The target is a DUF4352 domain-containing protein from Flavobacteriaceae.

Target sequence: MVPIKEAINSGAWLHCEHKYGYNTYQFRIKVDSFKILNLKEVDDPEEIDGLDENSKLYMLGIEVINITKEPVALHSSIDFLLLVDQDGFKFPIFKERHLYRVSEFGKKHKLQRFDFKELLPKIKAVGSILFQLPDDDEAEYFISIQNDGTVQEV

Starting nanobody, numbered sequentially along the chain: QVQLVESGGGSVQAGGSLRLSCAASGYTGSITPMAWFRQAPGKGDERVAVIYTKSGRTNYADSVKGRFTISQDNAKNTVYLQMNSLKPEDTALYYCASGYYDSDGYYQYNWGQGTQVTVSS

Predicted complex (target, then binder):
């Protein structure tokens, strides 16, 4: 596995496979940035639910290319994309609707969930996703795929 | 702006030892990890050692395990790479890198200029 911080530095593309039901989804991910959010940067921070005082919000800037050749059912979402730490703990996408759908912060940073029904085949999508992670700046994070999906450096 | 200054490179015969130093300055927030990379002729960059300066956790490339040791002096904001049992294939430009979050919160690497290590047969 390649740490996301090293992937940013190298500019490497990751080949990802996700299996859900009878469908296999193929896509490439490039990690562009990893940012600790200061809540002063967000509009209406008091409307953000579910933040723990011992955590921080991180923004992962990514590029995604859907390379699935076969038409597939549209019930998969990027929720299959996880961060996993060096100890094997898995962290899902932080899904805060105000930030993703309404806020000027979300519009500026192209916050999106990268649902496959919105990812046209062979077309690159660029945007950002949020994670609530422990306040530990020495943690190493890796891209992981739910349901024993695979990630390989290309 | 983070500045990294390497020292300690040079020429040595196979089986010899060298100690590299990397002094860090000019940073805001925490400076972790600190790492040594090398670039050998005709090869890409390799991270040979990393230290997480708060916890003291370290990791090494397989090619140098048991021969190289990374350590730190927190009082001087300096990391060291002790290189023992040197081999000709260790010949490379060795350079220091630091991880940090910049004033806008983005994770960055800052790179030193490098110090040449040459190991002769």
């Amino acid at each position: 596995m390649v740490p996301i911080k090293e992937a940013i530095n190298s500019g490497a593309w990751l080949h990802c496979e996700h299996k859900y039901g009878y469908n296999t989804y193929q896509f490439r991910i490039k990690v562009d940035s990893f940012k600790i959010l200061n809540l002063k940067e967000v509009d209406d921070p008091e409307e953000i639910d579910g933040l723990d005082e011992n955590s921080k919000l991180y923004m992962l800037g990514i590029e995604v290319i859907n390379i699935t050749k076969e038409p597939v059912a549209l019930h998969s979402s990027i929720d299959f994309l996880l961060l996993v730490d060096q100890d094997g703990f898995k962290f899902p996408i932080f899904k805060e609707r105000h930030l993703y759908r309404v806020s000027e912060f979300g519009k500026k940073h192209k916050l999106q969930r990268f649902d496959f029904k919105e990812l046209l085949p062979k077309i690159k999508a660029v945007g950002s996703i949020l994670f609530q992670l422990p306040d530990d700046d020495e943690a190493e994070y890796f891209i992981s795929i739910q349901n024993d999906g695979t990630v390989q450096e290309v | 702006q983070v500045q990294l200054v390497e020292s300690g490179g040079g020429s040595v015969q196979a089986g010899g030892s060298l100690r590299l130093s990397c002094a860090a300055s000019g940073y805001t927030g925490s400076i972790t990890p600190m790492a040594w990379f090398r670039q050998a002729p005709g090869k890409g960059d390799e991270r040979v050692a990393v230290i997480y300066t708060k916890s003291g956790r370290t990791n090494y490339a397989d090619s140098v395990k048991g021969r190289f040791t990374i350590s730190q002096d927190n009082a001087k904001n300096t990391v060291y790479l002790q290189m023992n049992s040197l081999k000709p294939e260790d010949t490379a430009l060795y350079y220091c890198a630091s991880g940090y979050y910049d004033s806008d919160g983005y994770y960055q690497y800052n790179w030193g200029q490098g110090t040449q290590v040459t190991v002769s047969s």

Every structure here, and every gain or loss in binding, is computed rather than measured.

## Round 1

In the model, do the binder mutations Tyr52→Ile and Ser55→Ala tighten or loosen the complex? They loosen it greatly, leaving no reliable placement, so the starting design remains the current lead. In the binder's CDR2 loop, Tyr52 lies against target Glu138 and Glu140 and hydrogen-bonds to the latter, while Ser55 bonds to Glu138. Neither replacement has a hydroxyl to offer these carboxylates, which may explain the loss.

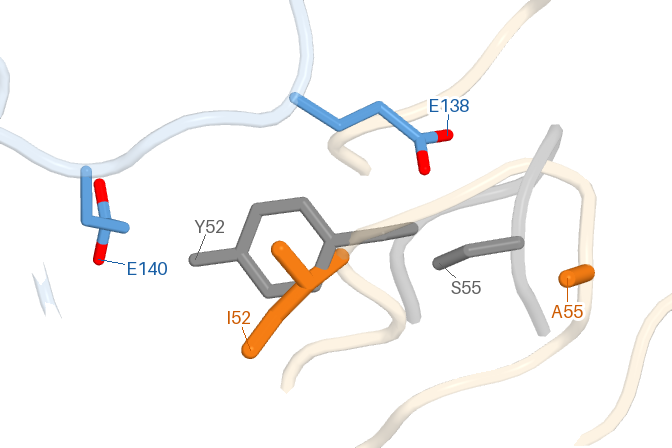
Tyr52→Ile and Ser55→Ala are overlaid on the earlier pose, with old side chains gray, new ones orange, and target Glu138 and Glu140 blue. In every panel, a dashed line is a polar contact in that particular model; the discussion ignores those that don't recur across predictions.

## Round 2

What do Tyr52→His, Tyr101→Lys and Tyr106→Arg do to predicted binding? They reduce it sharply, and the binder's position becomes uncertain. In CDR3, Tyr101 rests against target Ile36 and Tyr58, and Tyr106 against target Ser33 and Lys35. Flexible, positive side chains probably suit those surfaces poorly, though the CDR2 mutation may contribute.

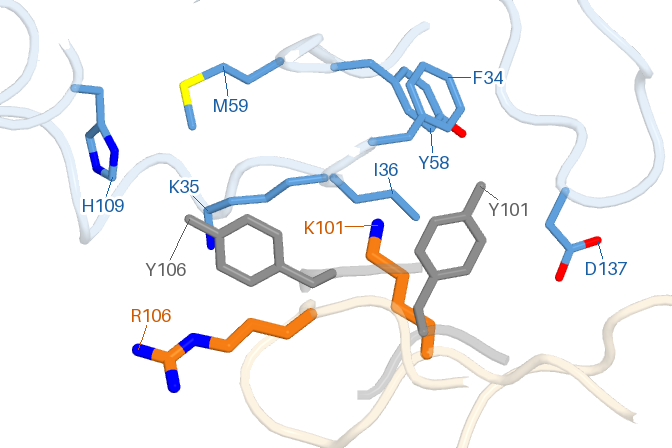
Tyr106→Arg and Tyr101→Lys are overlaid on the earlier pose near target Lys35, Ile36 and Tyr58.

## Round 3

Is predicted binding worse or better with Ser30→Asn, Asn59→His and Tyr107→Trp? Better, and this becomes the current lead. Like the tyrosine before it, Trp107 in CDR3 contacts target Lys5 and Phe34 and bonds to Phe34 backbone to backbone. His59 in CDR2 now grazes target Glu140, while position 30 in CDR1 loses a faint contact with target Asp137. Elsewhere, binder Arg47 and Arg57 gain contact with target Glu6 and Gln86, respectively. The larger ring may fit better, but no single mutation can claim the credit.

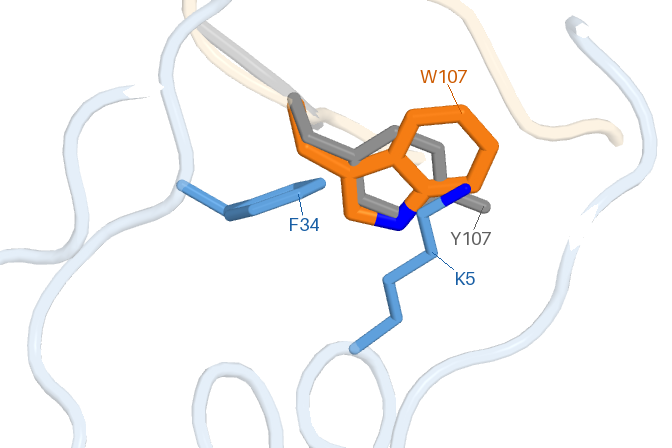
Tyr107→Trp appears with target Lys5 and Phe34.

## Round 4

Do Thr32→Ser and Tyr52→His tighten or loosen the modelled complex? They loosen it. His52 retains tyrosine's contacts, including the hydrogen bond to target Glu140. Ser32 in CDR1 still bonds to target Glu138 but, lacking threonine's methyl, no longer nestles against it. Binder Tyr101 also leaves target Tyr58, so poorer packing may be responsible.

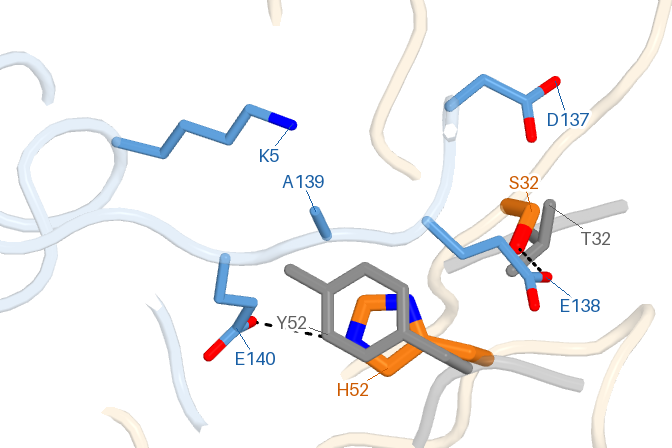
Tyr52→His and Thr32→Ser appear with target Glu138 and Glu140.

## Round 5

How do Tyr52→Phe and Trp107→Ile affect computed binding? It falls steeply, with no dependable docking. Phenylalanine lacks the hydroxyl that bonds to target Glu140, and isoleucine lacks the broad ring that covers target Lys5 and Phe34. Either loss could matter.

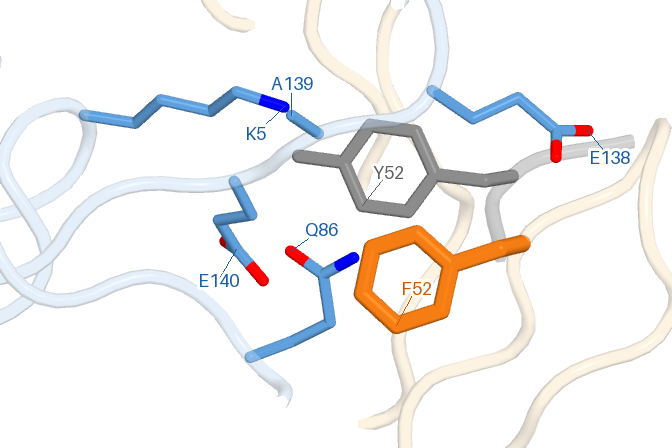
Tyr52→Phe appears with target Lys5, Glu138 and Glu140.

## Round 6

Should we expect worse or better binding with Tyr52→Arg and Arg57→His? Far worse, and the model cannot place the binder with any certainty. Arginine might seem suited to target Glu138 and Glu140, but it replaces a ring that fits against them. Meanwhile, mostly neutral histidine is unlikely to preserve the salt bridge from Arg57 in CDR2 to target Asp87.

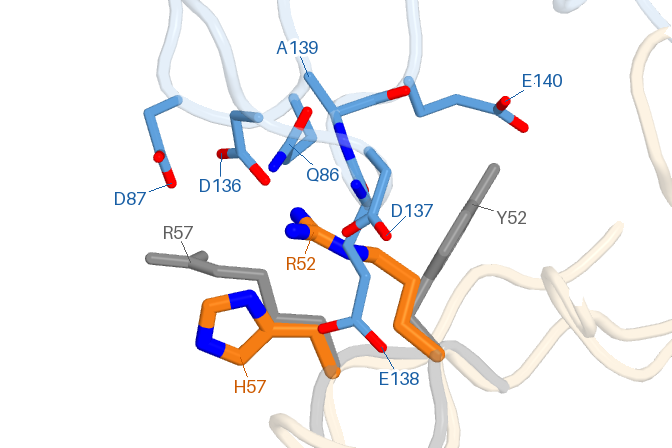
Tyr52→Arg and Arg57→His are overlaid on the earlier pose near target Asp87, Glu138 and Glu140.

## Round 7

Do Pro33→Ala and Ser55→Ala tighten or loosen the predicted complex? They tighten it, and both enter the current lead. Ala55 keeps the backbone hydrogen bond with target Glu138 but gives up the hydroxyl's bond. Position 33 in CDR1 has no lasting target contact before or after.

Elsewhere, binder Tyr52 and Tyr109 gain hydrogen bonds to target Lys5, and binder Tyr101 meets target Asp137, while binder Thr32 and Thr53 release Glu138. Removing a rigid proline may let the loops settle differently.

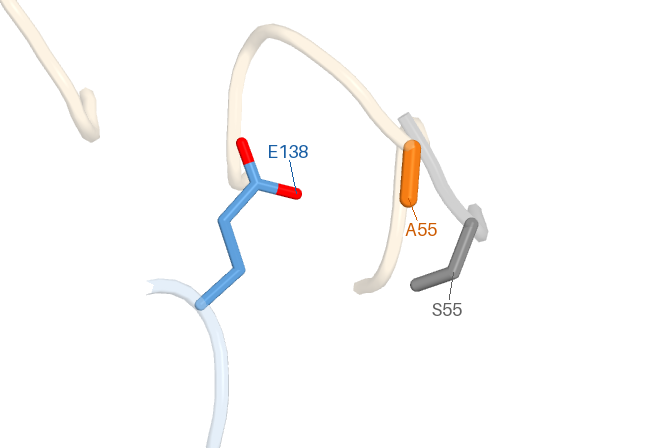
Ser55→Ala appears with target Glu138.

## Round 8

What follows for modelled binding from Tyr106→Arg and Tyr109→Leu? A large reduction. Arg106 loses tyrosine's contact with target Ser33 and brings positive charge close to target Lys35, suggesting repulsion. Leu109, also in CDR3, has no hydroxyl for the backbone of target Lys5 and touches Asn9 instead. Binder Tyr52 loses its bond to Lys5 too.

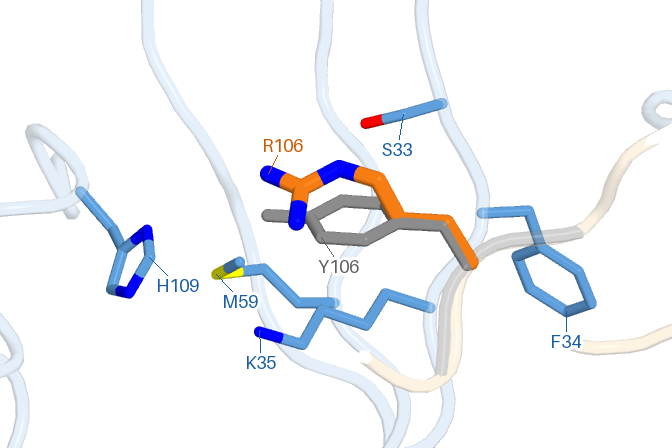
Tyr106→Arg appears with target Ser33 and Lys35.

## Round 9

Is computed binding worse or better with Tyr52→Ile and Tyr106→Asn? Much worse, and no convincing complex emerges. Isoleucine cannot reproduce Tyr52's hydrogen bonds to target Lys5 and Glu140, and asparagine offers target Ser33 and Lys35 less surface than a ring. Both loops plausibly suffer.

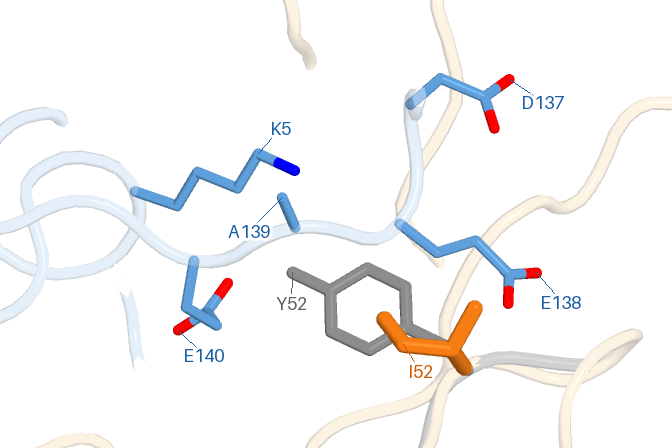
Tyr52→Ile is overlaid on the earlier pose near target Lys5, Glu138 and Glu140.

## Round 10

In the model, do Tyr52→Glu and Ala55→Ser tighten or loosen the complex? They loosen it severely, leaving its arrangement unresolved. Serine could restore a hydrogen bond to target Glu138, but glutamate replaces the ring beside Glu138 and Glu140 with a charge they would probably repel.

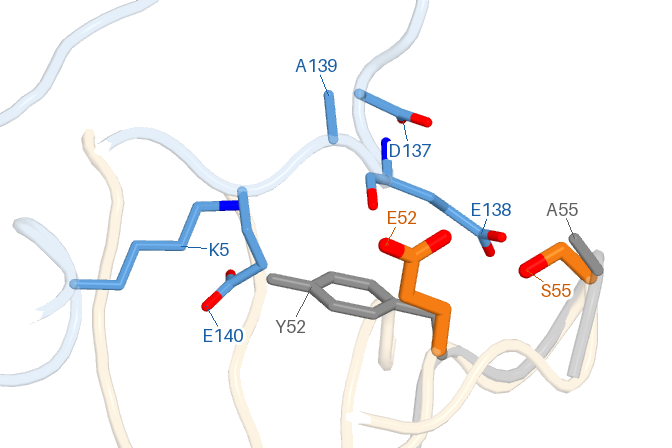
Tyr52→Glu and Ala55→Ser are overlaid on the earlier pose near target Glu138 and Glu140.

## Round 11

What happens to predicted binding with Tyr52→Arg and Tyr109→Thr? It drops heavily, without a trustworthy placement. In the current lead both tyrosines hydrogen-bond to target Lys5. Threonine retains a hydroxyl but may be too short to reach, and arginine could repel the lysine.

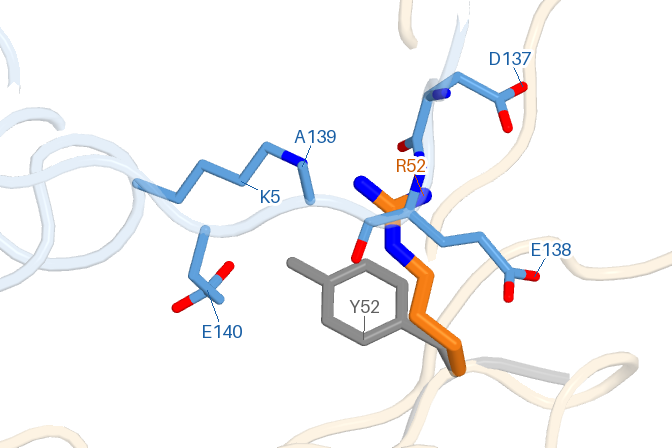
Tyr52→Arg is overlaid on the earlier pose near target Lys5, Glu138 and Glu140.

## Round 12

Is modelled binding worse or better with Asn30→Ser and Ala55→Ser? Better, so both reversions join the current lead. Ser55 regains its side-chain hydrogen bond to target Glu138, the likeliest explanation, since position 30 has no persistent contact either way. Notice that this design differs from the lower-ranked round 3 design only by Pro33→Ala, which isolates that mutation as helpful.

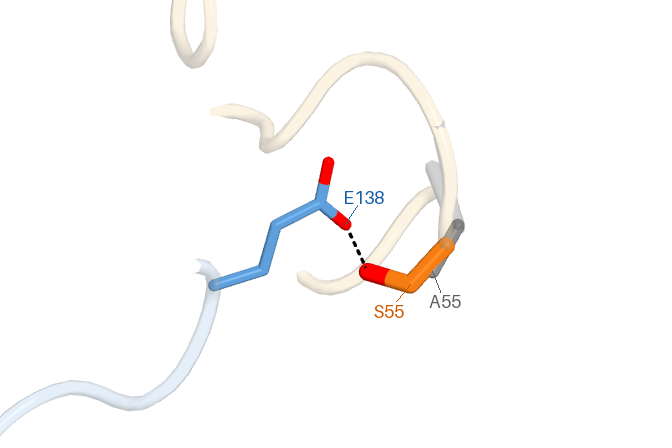
Ala55→Ser appears with target Glu138.

## Round 13

Do Tyr52→His, Ser55→Gly and Tyr109→Glu tighten or loosen the computed complex? They loosen it drastically, and no clear docking remains. Glycine removes the hydroxyl that bonds to target Glu138, and glutamate replaces a ring now resting on target Asn9. His52 keeps its contacts in round 4, so its companions probably add to the damage here.

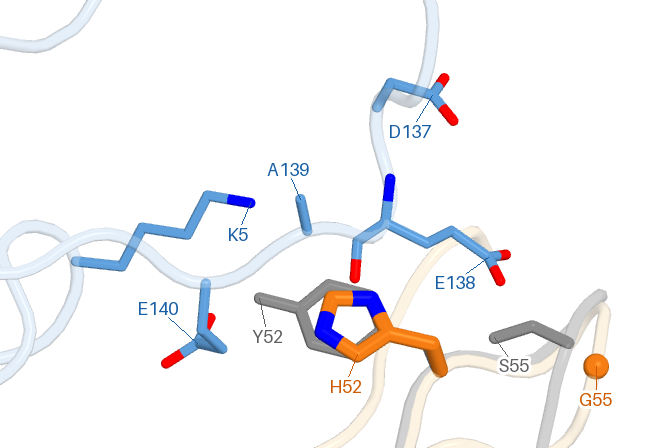
Tyr52→His and Ser55→Gly are overlaid on the earlier pose near target Glu138 and Glu140.

## Round 14

How does predicted binding respond to Tyr101→Ser and Trp107→Tyr? It weakens greatly, and the binder docks differently. Tyr101 hydrogen-bonds to target Lys5 and lies against Ile36 and Asp137, whereas little Ser101 finds no stable partner. Binder residue 107 leaves target Lys5 and Phe34 for Lys117. Since the starting design holds the original site with Tyr107, losing Tyr101 is the likelier cause.

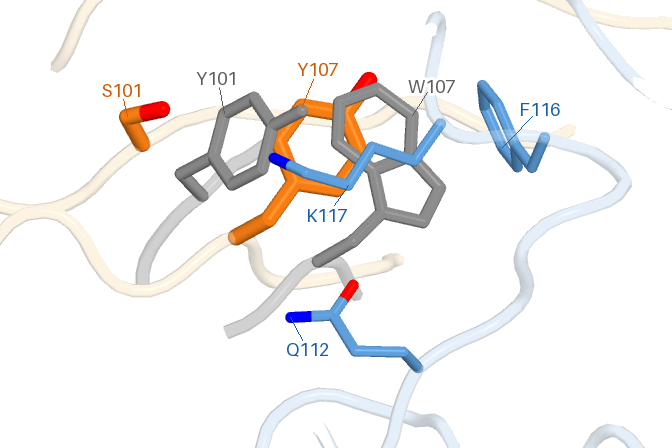
Trp107→Tyr and Tyr101→Ser appear with target Gln112, Phe116 and Lys117, with the old binder overlaid on the new pose.

## Round 15

Is expected binding worse or better with Tyr52→Pro, Gly105→Asp and Tyr106→Lys? Far worse, with no credible bound structure. Proline removes the ring and hydroxyl facing target Glu140. Aspartate may disturb the backbone pairing of Gly105 in CDR3 with target Ile36, and lysine would put like charge beside target Lys35. These effects cannot be separated.

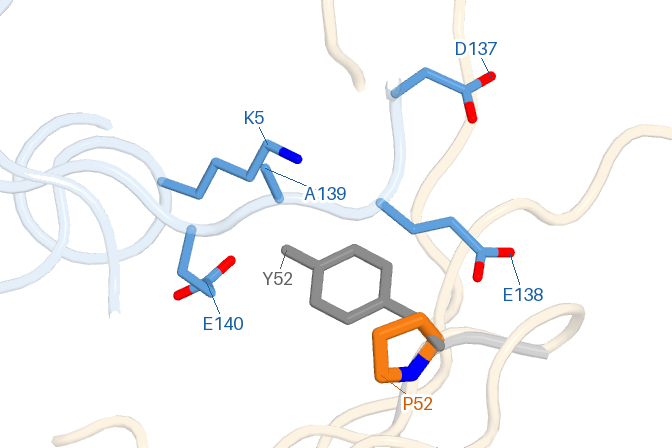
Tyr52→Pro is overlaid on the earlier pose near target Lys5, Glu138 and Glu140.

## Round 16

What do Tyr52→Glu and Tyr106→Phe mean for computed binding? It declines sharply, and the binder's location is in doubt. Phenylalanine preserves the ring that meets target Ser33 and Lys35, so suspicion falls mainly on the acid introduced near target Glu138 and Glu140.

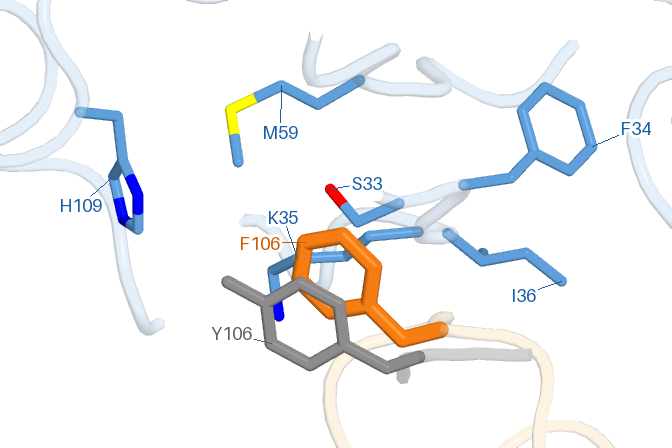
Tyr106→Phe is overlaid on the earlier pose near target Ser33 and Lys35.

## What the target wants

The best design comes from round 12 and carries Pro33→Ala, Asn59→His and Tyr107→Trp. It is predicted to bind far better than the start, with a confidently modelled interface.

Final sequence: QVQLVESGGGSVQAGGSLRLSCAASGYTGSITAMAWFRQAPGKGDERVAVIYTKSGRTHYADSVKGRFTISQDNAKNTVYLQMNSLKPEDTALYYCASGYYDSDGYWQYNWGQGTQVTVSS

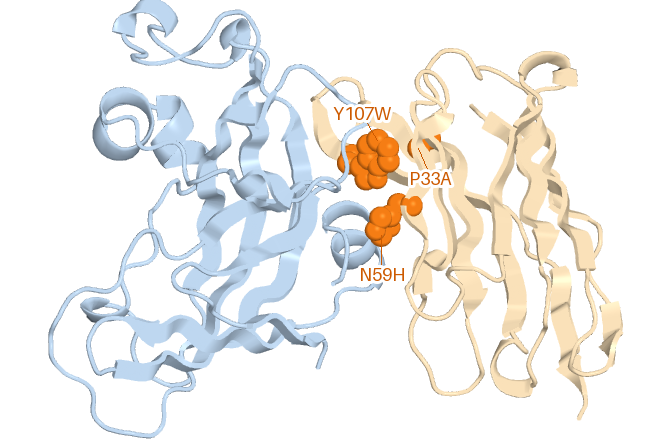
The final complex shows the target in pale blue, the binder in pale orange, and side chains that differ from the start as orange spheres.

In CDR2, the predictions favor hydrogen-bond donors facing the target's acidic loop: Tyr52 for target Glu140 and nearby Lys5, and Ser55 for target Glu138. Every variant replacing Tyr52 fares worse, although none changes it alone. Binder Arg47 and Arg57 add salt bridges to target Glu140 and Asp136, respectively, and binder His59 meets target Phe142.

In CDR3, they favor aromatic side chains: Tyr101 against target Ile36 and Asp137, Tyr106 against Ser33 and Lys35, Trp107 against Lys5, and Tyr109 against Asn9. Binder Gly105 and Trp107 also pair with the backbone of target Ile36 and Phe34. In CDR1, alanine is preferred to proline at 33, apparently through an indirect effect.

The predictions argue against trading the interface rings for small or charged side chains, particularly an acid at binder position 52 or a positive charge at 106.